Scientist: What surface does this antibody Fv cover on its target, the 8-oxo-dGTP diphosphatase from Planctomycetota?

The target sequence is: MKTHSPQVIGIAVLESGGRFLVGCRGSDGPLAGYDEFPGGKCRADESPAACAVRECGEETGLAVEAVELLLRREFAYAHATVDLHFWRCRPVDTTGDAAPENGFRWVTADELATLHFPEANAPLLELLRSL

The starting design is: VH: QVQLVQSGAEVKKPGSSVKVSCKASGGSISSFDISWVRQAPGQGLEYLGWIDAKFPSKKYNEKFKGRVTITADKSTSTAYMELSSLRSEDTAVYYCARLGINRYKKEATDYWGQGTMVTVSS VL: DVVMTQSPLSLPVTLGQPASISCRSSQSLLDYHLDNELYWFQQRPGQSPRRLIYKGSNRDSGVPDRFSGSGSGTDFTLKISRVEAEDVGVYYCMQQDGDDGTFGQGTKLEIK

Folding the sequences together gives this model.
Amino acid sequence: MKTHSPQVIGIAVLESGGRFLVGCRGSDGPLAGYDEFPGGKCRADESPAACAVRECGEETGLAVEAVELLLRREFAYAHATVDLHFWRCRPVDTTGDAAPENGFRWVTADELATLHFPEANAPLLELLRSL
Amino acid sequence: QVQLVQSGAEVKKPGSSVKVSCKASGGSISSFDISWVRQAPGQGLEYLGWIDAKFPSKKYNEKFKGRVTITADKSTSTAYMELSSLRSEDTAVYYCARLGINRYKKEATDYWGQGTMVTVSS
Amino acid sequence: DVVMTQSPLSLPVTLGQPASISCRSSQSLLDYHLDNELYWFQQRPGQSPRRLIYKGSNRDSGVPDRFSGSGSGTDFTLKISRVEAEDVGVYYCMQQDGDDGTFGQGTKLEIK
């Protein structure tokens, strides 16, 4: 058998008022400076939707709910395969009174198209552009 | 500058419980994860669990599930770790720590409490 | 659960000579951002631990450049190019895979 089972990743595509919440990766590591959506590795007993909600809350400070699966994609890196689940999310509180933490920011769909995302995100960005 | 100050040493009997506090000063505990780590005399480090006080997200080491409870009080900037059904092998120094990972900003430094000695003897 | 295995567990070193500590993980520590979630800590006698290396190879601020971390996936190494008296202590690798943290057993470095 091959080397590893895929890591299951829950990603929150948080949308409100025609804007998307995006962050910028820190200055260390191979993807330093890249833009990305909140997300992370699922726990053993956690659905990808629940993972996206939890990771969004932990990383951005914003409480969200999962709405629908936008895209599922397996992506192979040199040493690992990931199973990416991109979930459309919306804020629980739509007043916009809570500021996101850790450098996350709201961008328009036009701004989103100008950002520098990792290769694994490309099909999602094409999907969001067609909506 | 953030400091983590822990409660003082405790001597406990087998079967009892201990609750160790970890107060953040120079910052708010709701700004960090707090991890708990212990070290038995002459032994290595052992991870107990973690809490994010802002979103009530927490995770326990499976070895201690059912005996360990980690909580936080935002109003006092204090995290707590409670270990129940104490045994002699629970004798250890208990540390609280912020391990300092923020992949969205400049990597933050780690902070460790001074440690709390808990002695379990019959 | 992830198992972290260090070797050697005891490392007597002559002052001024290099030292090398190995850490092996039962699972790949490479996350989907291509970061290795592997950390090295030093605990000097009588002190709380302190982090030396984050994400496999990045030195923390204030850590001497004689310390270096390397490796990827499952196999990692901490090297000290020239051991000094102040380097005496126990060194731990630690993984964080999103759900749990796990320490290796520790490597006690002593001057012989």

Colleague: It covers a mix of strands, loops and helix, where the target's acidic Glu36, Glu58 and Glu59 join basic Arg25 and Arg43 and the greasier Ile9, Pro30 and Tyr77. All structures here are predictions, and each verdict on binding comes from scoring their interfaces, with nothing measured. Binder residues carry VH or VL, and numbering is sequential along each chain.

Scientist: The first trial is VH D33P, at a CDR-H1 aspartate with no lasting target contact. What happens?

Colleague: The swap is predicted to be advantageous and is kept. Proline only grazes target Arg43, but the binder repositions: VH Trp50 and VH Asp52 settle against that arginine, the aspartate forming a salt bridge, while VH Lys54 loses its bridge to target Glu101. The benefit is probably indirect, through the placement of CDR-H2.

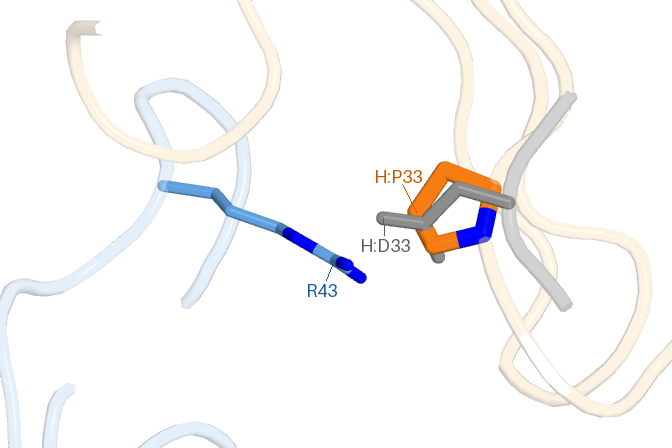
VH D33P near target Arg43, with the old binder laid onto the new pose, the old side chain gray, the new one orange and target residues blue. These views use one predicted model apiece and draw its polar contacts as dashes; the discussion ignores those that don't recur across predictions.

Scientist: What about VH D52N with VL L34I? The aspartate pairs with target Arg43, and the CDR-L1 leucine rests on target Pro30 and Leu31.

Colleague: Against the best design so far, this is far inferior by the score. No reliable binding arrangement emerges, so there are no new contacts to read. Losing the charge or moving the leucine's branch point could each be responsible.

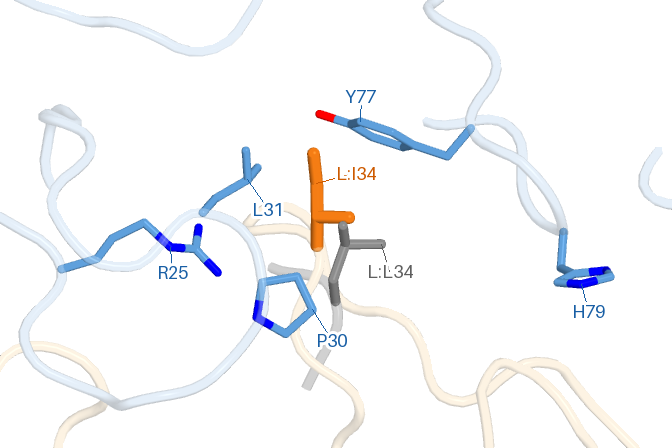
VL L34I with target Arg25, Pro30, Leu31, Tyr77 and His79.

Scientist: VL E37R reverses a CDR-L1 charge that makes no persistent contact with the target. Does it matter?

Colleague: It is predicted to be tolerated, though it is not adopted. Arginine also stays clear of the target, which may be why the reversal counts for little. Elsewhere, VL Tyr32 comes off target Val82.

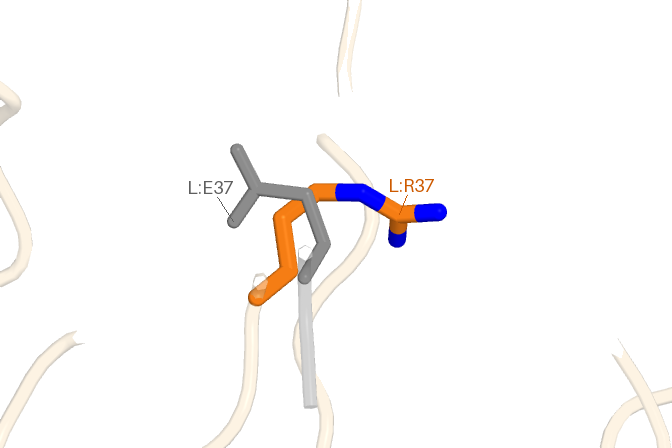
VL E37R, with no target residue near enough to draw.

Scientist: How do VH F55D and VL H33W fare together? The CDR-H2 phenylalanine leans on target Arg54, and the CDR-L1 histidine lies against target Arg25, hydrogen bonding to it through its own backbone.

Colleague: They come out level by the score, and neither is kept. The aspartate bridges to target Arg43 but sits near the like-charged Glu46. Tryptophan retains the histidine's contacts, covers target Gly39 and Gly40, and hydrogen bonds to Glu36. Gains and costs may cancel.

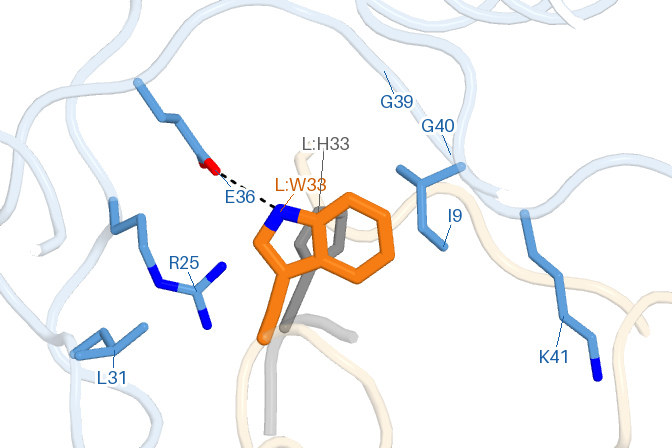
VL H33W among target residues including Arg25, Glu36, Gly39 and Gly40.

Scientist: In CDR-H3, VH Tyr104 hydrogen bonds to target Glu36 and fits against target Glu36, Glu59, Asn102 and Phe104. What does VH Y104F do?

Colleague: Removing the hydroxyl is predicted to be harmless, and tyrosine stays. The hydrogen bond goes, but the ring still meets target Glu36, Glu59 and Phe104, and now Gly23 and Cys24. That suggests the ring matters more than its hydroxyl.

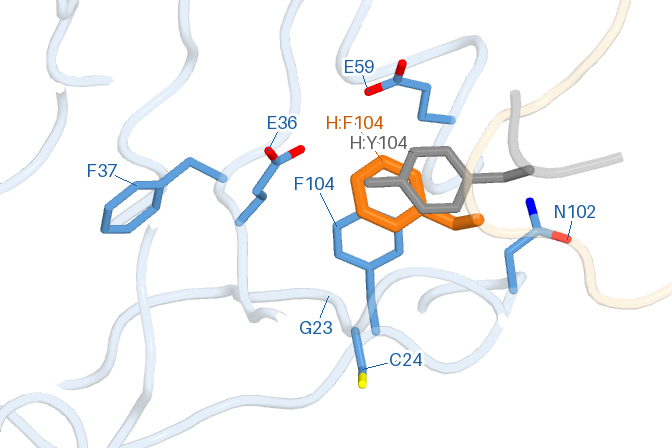
VH Y104F among target residues including Cys24, Glu36, Glu59 and Phe104.

Scientist: And VL L30T with VL D99E? The CDR-L1 leucine touches target His79, while the CDR-L3 aspartate forms a salt bridge with target Arg43.

Colleague: The pair is computed to be neutral and is set aside. Threonine still meets target His79, and glutamate keeps the bridge, though it approaches the negative target Glu58. Both new residues apparently do the old jobs.

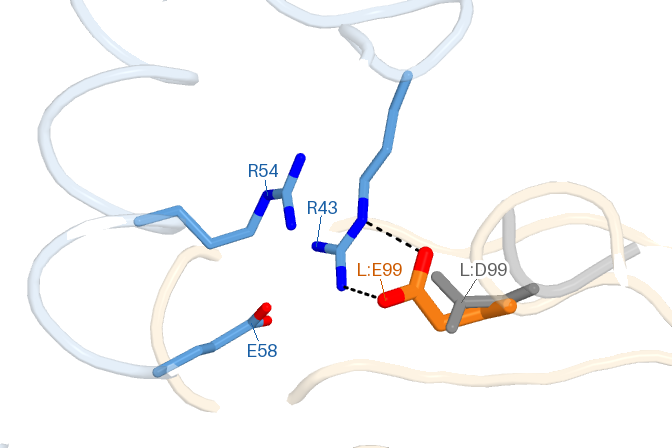
VL D99E with target Arg43, Arg54 and Glu58.

Scientist: VH D52I puts a hydrocarbon where aspartate pairs with target Arg43 and lies close to target Glu58. What follows?

Colleague: This swap is predicted to be tolerated, without displacing the best design so far. The binder shifts, and isoleucine rests against target Glu58. VH Ser31 gains a hydrogen bond to target Glu101, and VH Lys54 one to the backbone of target Gly61. These contacts, with relief of the acid-to-acid repulsion, may offset the missing salt bridge.

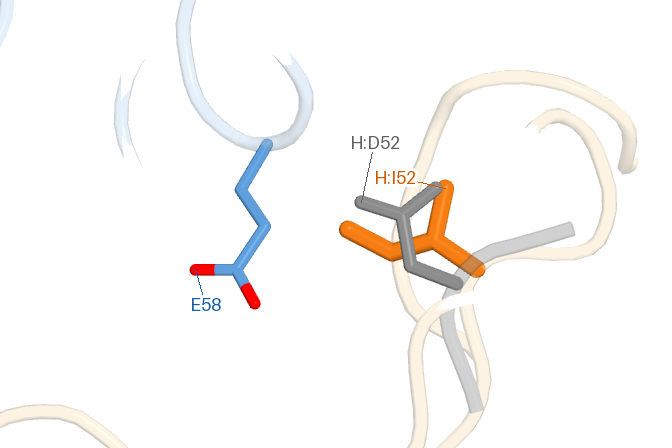
VH D52I beside target Glu58, with the old binder laid onto the new pose.

Scientist: VH Ala108, in CDR-H3, has no regular contact with the target. How does VH A108N compare?

Colleague: It is superior by the score and carries forward. The asparagine makes no stable target contact either, but VH Asn102 gains a hydrogen bond to the backbone of target Glu59. The swap plausibly adjusts how the loop presents its other residues.

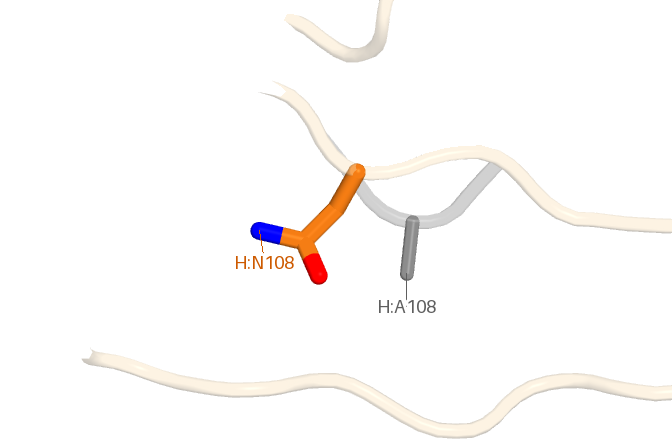
VH A108N, with no target residue within drawing distance.

Scientist: What of VL N58P, where a CDR-L2 asparagine just brushes target Asp28?

Colleague: Proline is predicted to be harmless but is not retained. That faint contact disappears, as does a hydrogen bond from VL Tyr32 to the backbone of target Gly40. Neither seems to contribute much.

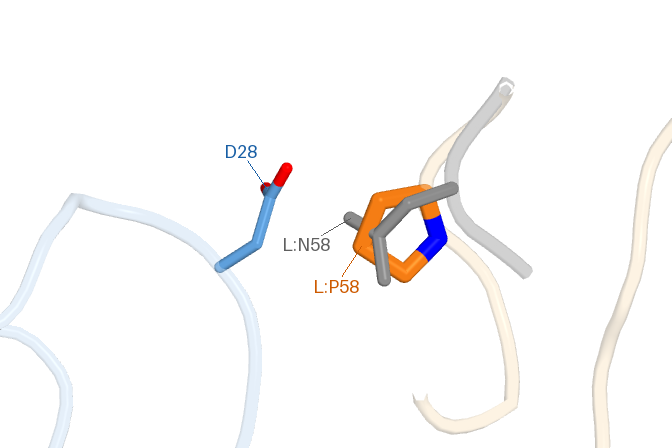
VL N58P near target Asp28.

Scientist: Suppose VH W50N comes with VL L34H. The CDR-H2 tryptophan lies against target Arg43, and the leucine against target Pro30 and Leu31.

Colleague: That combination is computed to be unfavorable. Histidine keeps the leucine's partners and adds target Tyr77 and His79, hydrogen bonding to the latter. The asparagine loses hold of the target, and VH Asn102 drops its bond to target Glu59. Removing a broad ring from the arginine is a plausible cost, but neither swap is tested alone.

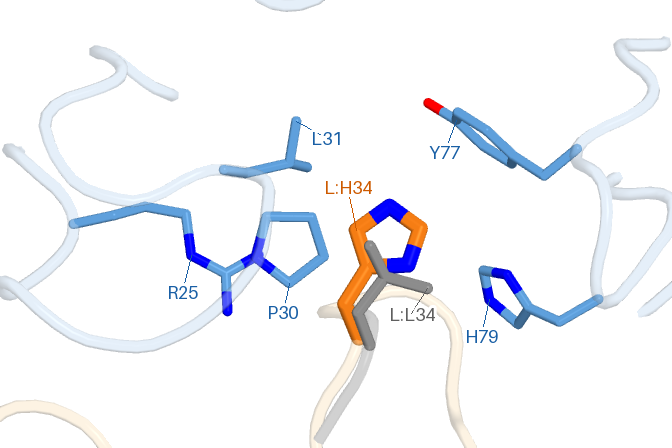
VL L34H with target Arg25, Pro30, Leu31, Tyr77 and His79.

Scientist: How about VH Y104G plus VL L30I? The tyrosine now bonds to target Glu36 and sits against target Glu59 and Phe104, and the leucine meets target His79.

Colleague: Together they are predicted to be damaging. Isoleucine preserves the leucine's contact, whereas glycine holds none, and VH Asn102 loses its bonds to the backbone of target Glu58 and Glu59. Since phenylalanine can stand in for this tyrosine, the missing ring is the likelier cause, perhaps along with a looser loop, though the pairing leaves that open.

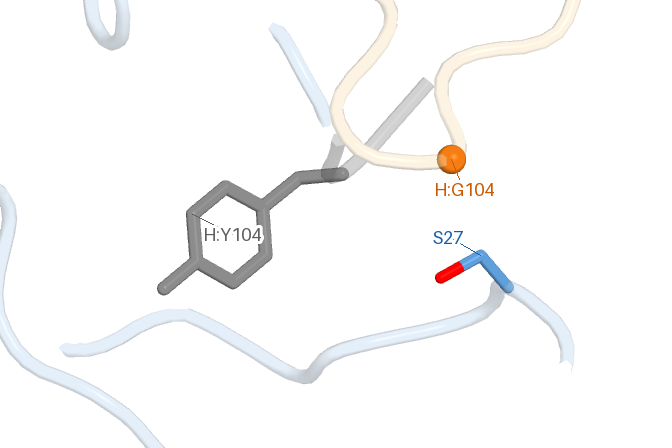
VH Y104G with target Ser27, the old binder laid onto the new pose.

Scientist: Another trial combines VH F55I and VH R103N. The phenylalanine touches target Arg54, and the CDR-H3 arginine bridges to target Glu59 and hydrogen bonds to the backbone of Gly39. What is the verdict?

Colleague: The pair is predicted to be very harmful. Isoleucine still reaches target Arg54, but asparagine merely rests on target Arg25, and VL His33 loses its backbone bond to that residue. A short, neutral side chain probably cannot replace a long cation beside the target's acids, although the isoleucine may share the blame.

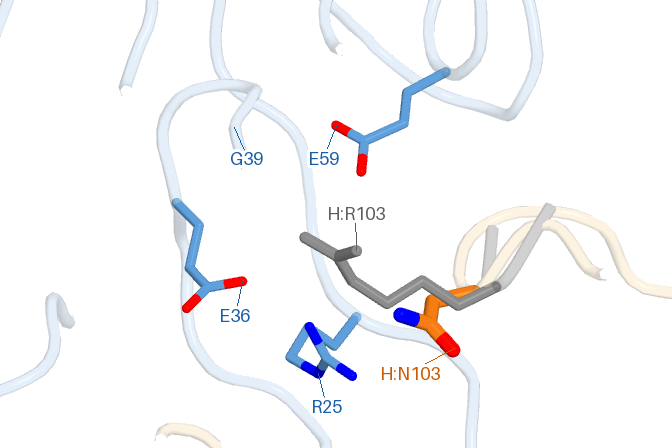
VH R103N with target Arg25, Glu36, Gly39 and Glu59.

Scientist: VL Gln27, in CDR-L1, skims target Lys2. What comes of VL Q27Y?

Colleague: The score is essentially unchanged, so glutamine remains. Tyrosine lies against target His4, near the start of the chain, where extra contact seems to be worth little.

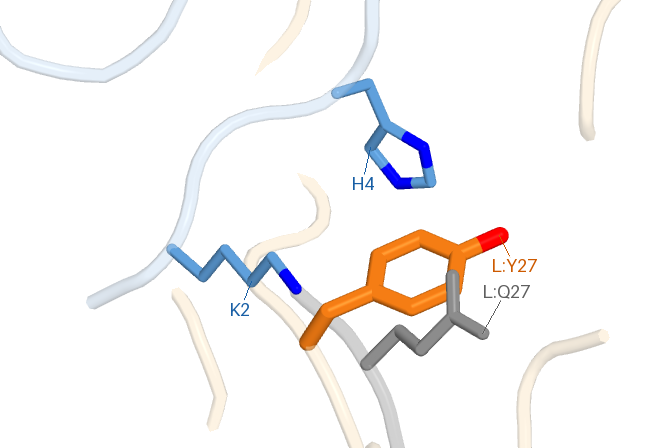
VL Q27Y with target Lys2 and His4.

Scientist: And VH S57Y, at a CDR-H2 serine that hydrogen bonds to target Arg43?

Colleague: It is computed to be strongly unfavorable. The binder can no longer be placed with confidence, so contacts offer no explanation. One possibility is that a large ring cannot fit where serine tucks in beside the arginine.

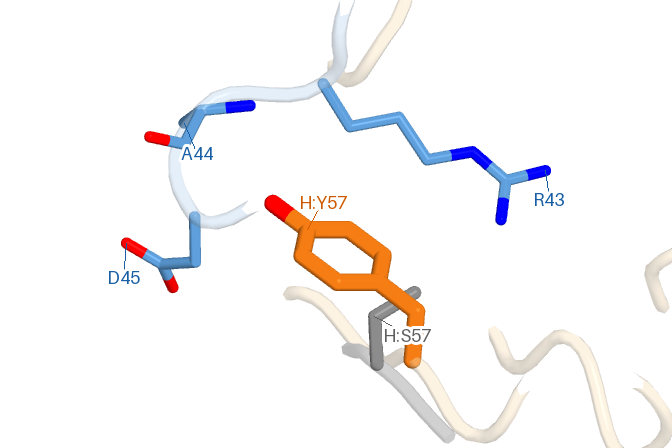
VH S57Y with target Arg43, Ala44 and Asp45.

Scientist: What happens with VH F55Y and VL E37R together? The phenylalanine leans on target Arg54, and the glutamate still has no settled target partner.

Colleague: They are predicted to be helpful, and both enter the best design so far. Tyrosine stays on target Arg54, and its backbone hydrogen bonds to target Arg43, while the new arginine remains off the target. VL His33 gains a bond to the backbone of target Gly39, and VL Tyr32 trades target Gly40 and Val82 for Leu84. VL E37R alone is neutral in an earlier design, which points to the tyrosine or the combination, but no contact shows a role for the hydroxyl.

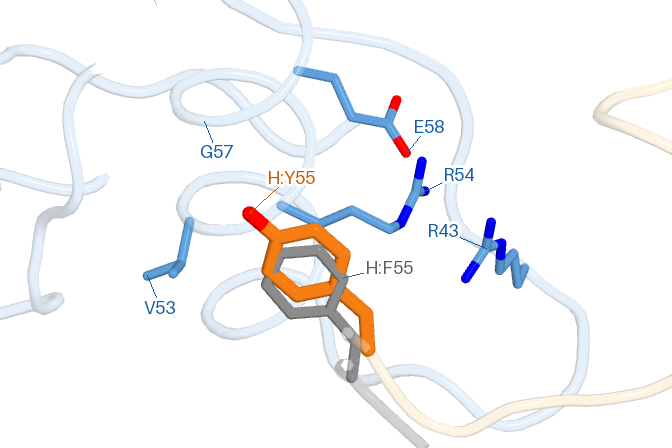
VH F55Y with target Arg43, Val53, Arg54, Gly57 and Glu58.

Scientist: VH Asn102, in CDR-H3, hydrogen bonds to the backbone of target Glu58 and Glu59. How does VH N102T do?

Colleague: Threonine is inferior by the score. Both bonds vanish, and a new salt bridge from VH Arg103 to target Glu36 does not appear to compensate. The asparagine's amide probably has a reach and geometry that the shorter, branched threonine lacks.

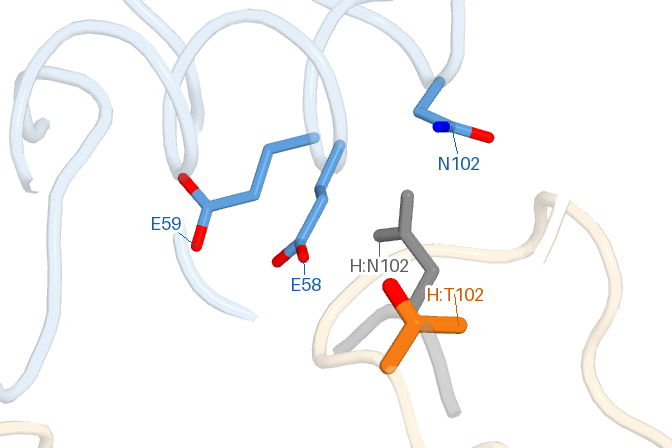
VH N102T with the target's Glu58, Glu59 and Asn102.

Scientist: What about VH D52T? That aspartate still pairs with target Arg43, close to target Glu58.

Colleague: The swap is predicted to be severely damaging, and no dependable placement is found. Loss of the salt bridge cannot be the whole story, because isoleucine is tolerated in an earlier design. Perhaps the bridge matters unless the binder finds a compensating position, as it seems to with isoleucine.

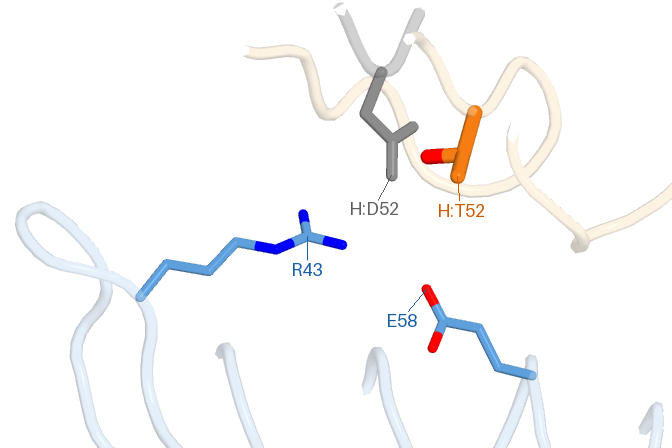
VH D52T with target Arg43 and Glu58.

Scientist: Which design ranks highest overall?

Colleague: The one carrying VH D33P, VH F55Y, VH A108N and VL E37R. It is far superior to the start by the score, and its interface is predicted with confidence.

Its sequence is: VH: QVQLVQSGAEVKKPGSSVKVSCKASGGSISSFPISWVRQAPGQGLEYLGWIDAKYPSKKYNEKFKGRVTITADKSTSTAYMELSSLRSEDTAVYYCARLGINRYKKENTDYWGQGTMVTVSS VL: DVVMTQSPLSLPVTLGQPASISCRSSQSLLDYHLDNRLYWFQQRPGQSPRRLIYKGSNRDSGVPDRFSGSGSGTDFTLKISRVEAEDVGVYYCMQQDGDDGTFGQGTKLEIK

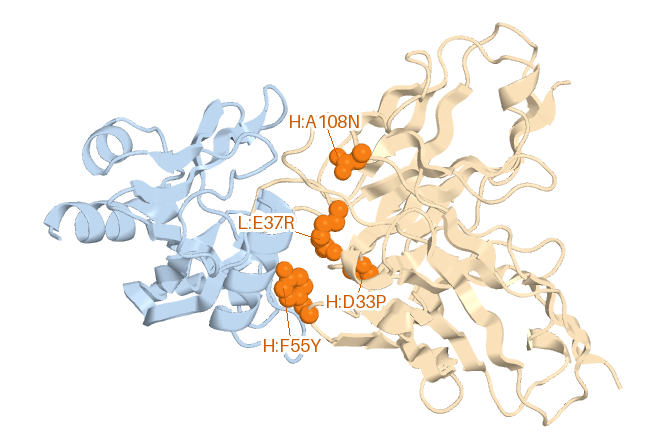
The whole final complex, with the target pale blue, the binder pale orange and the side chains that differ from the start as orange spheres.

Scientist: So what does this target want from a binder?

Colleague: Around target Glu36, Glu58 and Glu59, the predictions favor a CDR-H3 with an amide at VH 102 for backbone hydrogen bonds, a long cation at VH 103 and an aromatic ring at VH 104. Around target Arg43 and Arg54, they favor tryptophan at VH 50, aspartate at VH 52, tyrosine at VH 55 and a small residue at VH 57. The cases for VH 50, 55 and 103, and for needing a ring at VH 104, rest on paired swaps. VH Pro33 and VH Asn108 appear to help by positioning these loops.

The light chain completes the modelled interface. VL Leu30, VL Tyr32 and VL Leu34 together cover target Ile9, Pro30, Leu31, Tyr77, His79 and Leu84, and VL His33 supplies hydrogen bonds. The acidic VL Asp35 and VL Asp97 pair with target Arg25 and Lys41, respectively.

The predictions argue against tyrosine at VH 57 and threonine at VH 52 or 102, and less directly against asparagine at VH 52 or shrinking VH 50, 103 or 104. Added contacts alone are a poor guide, since several trials gain them with no predicted benefit.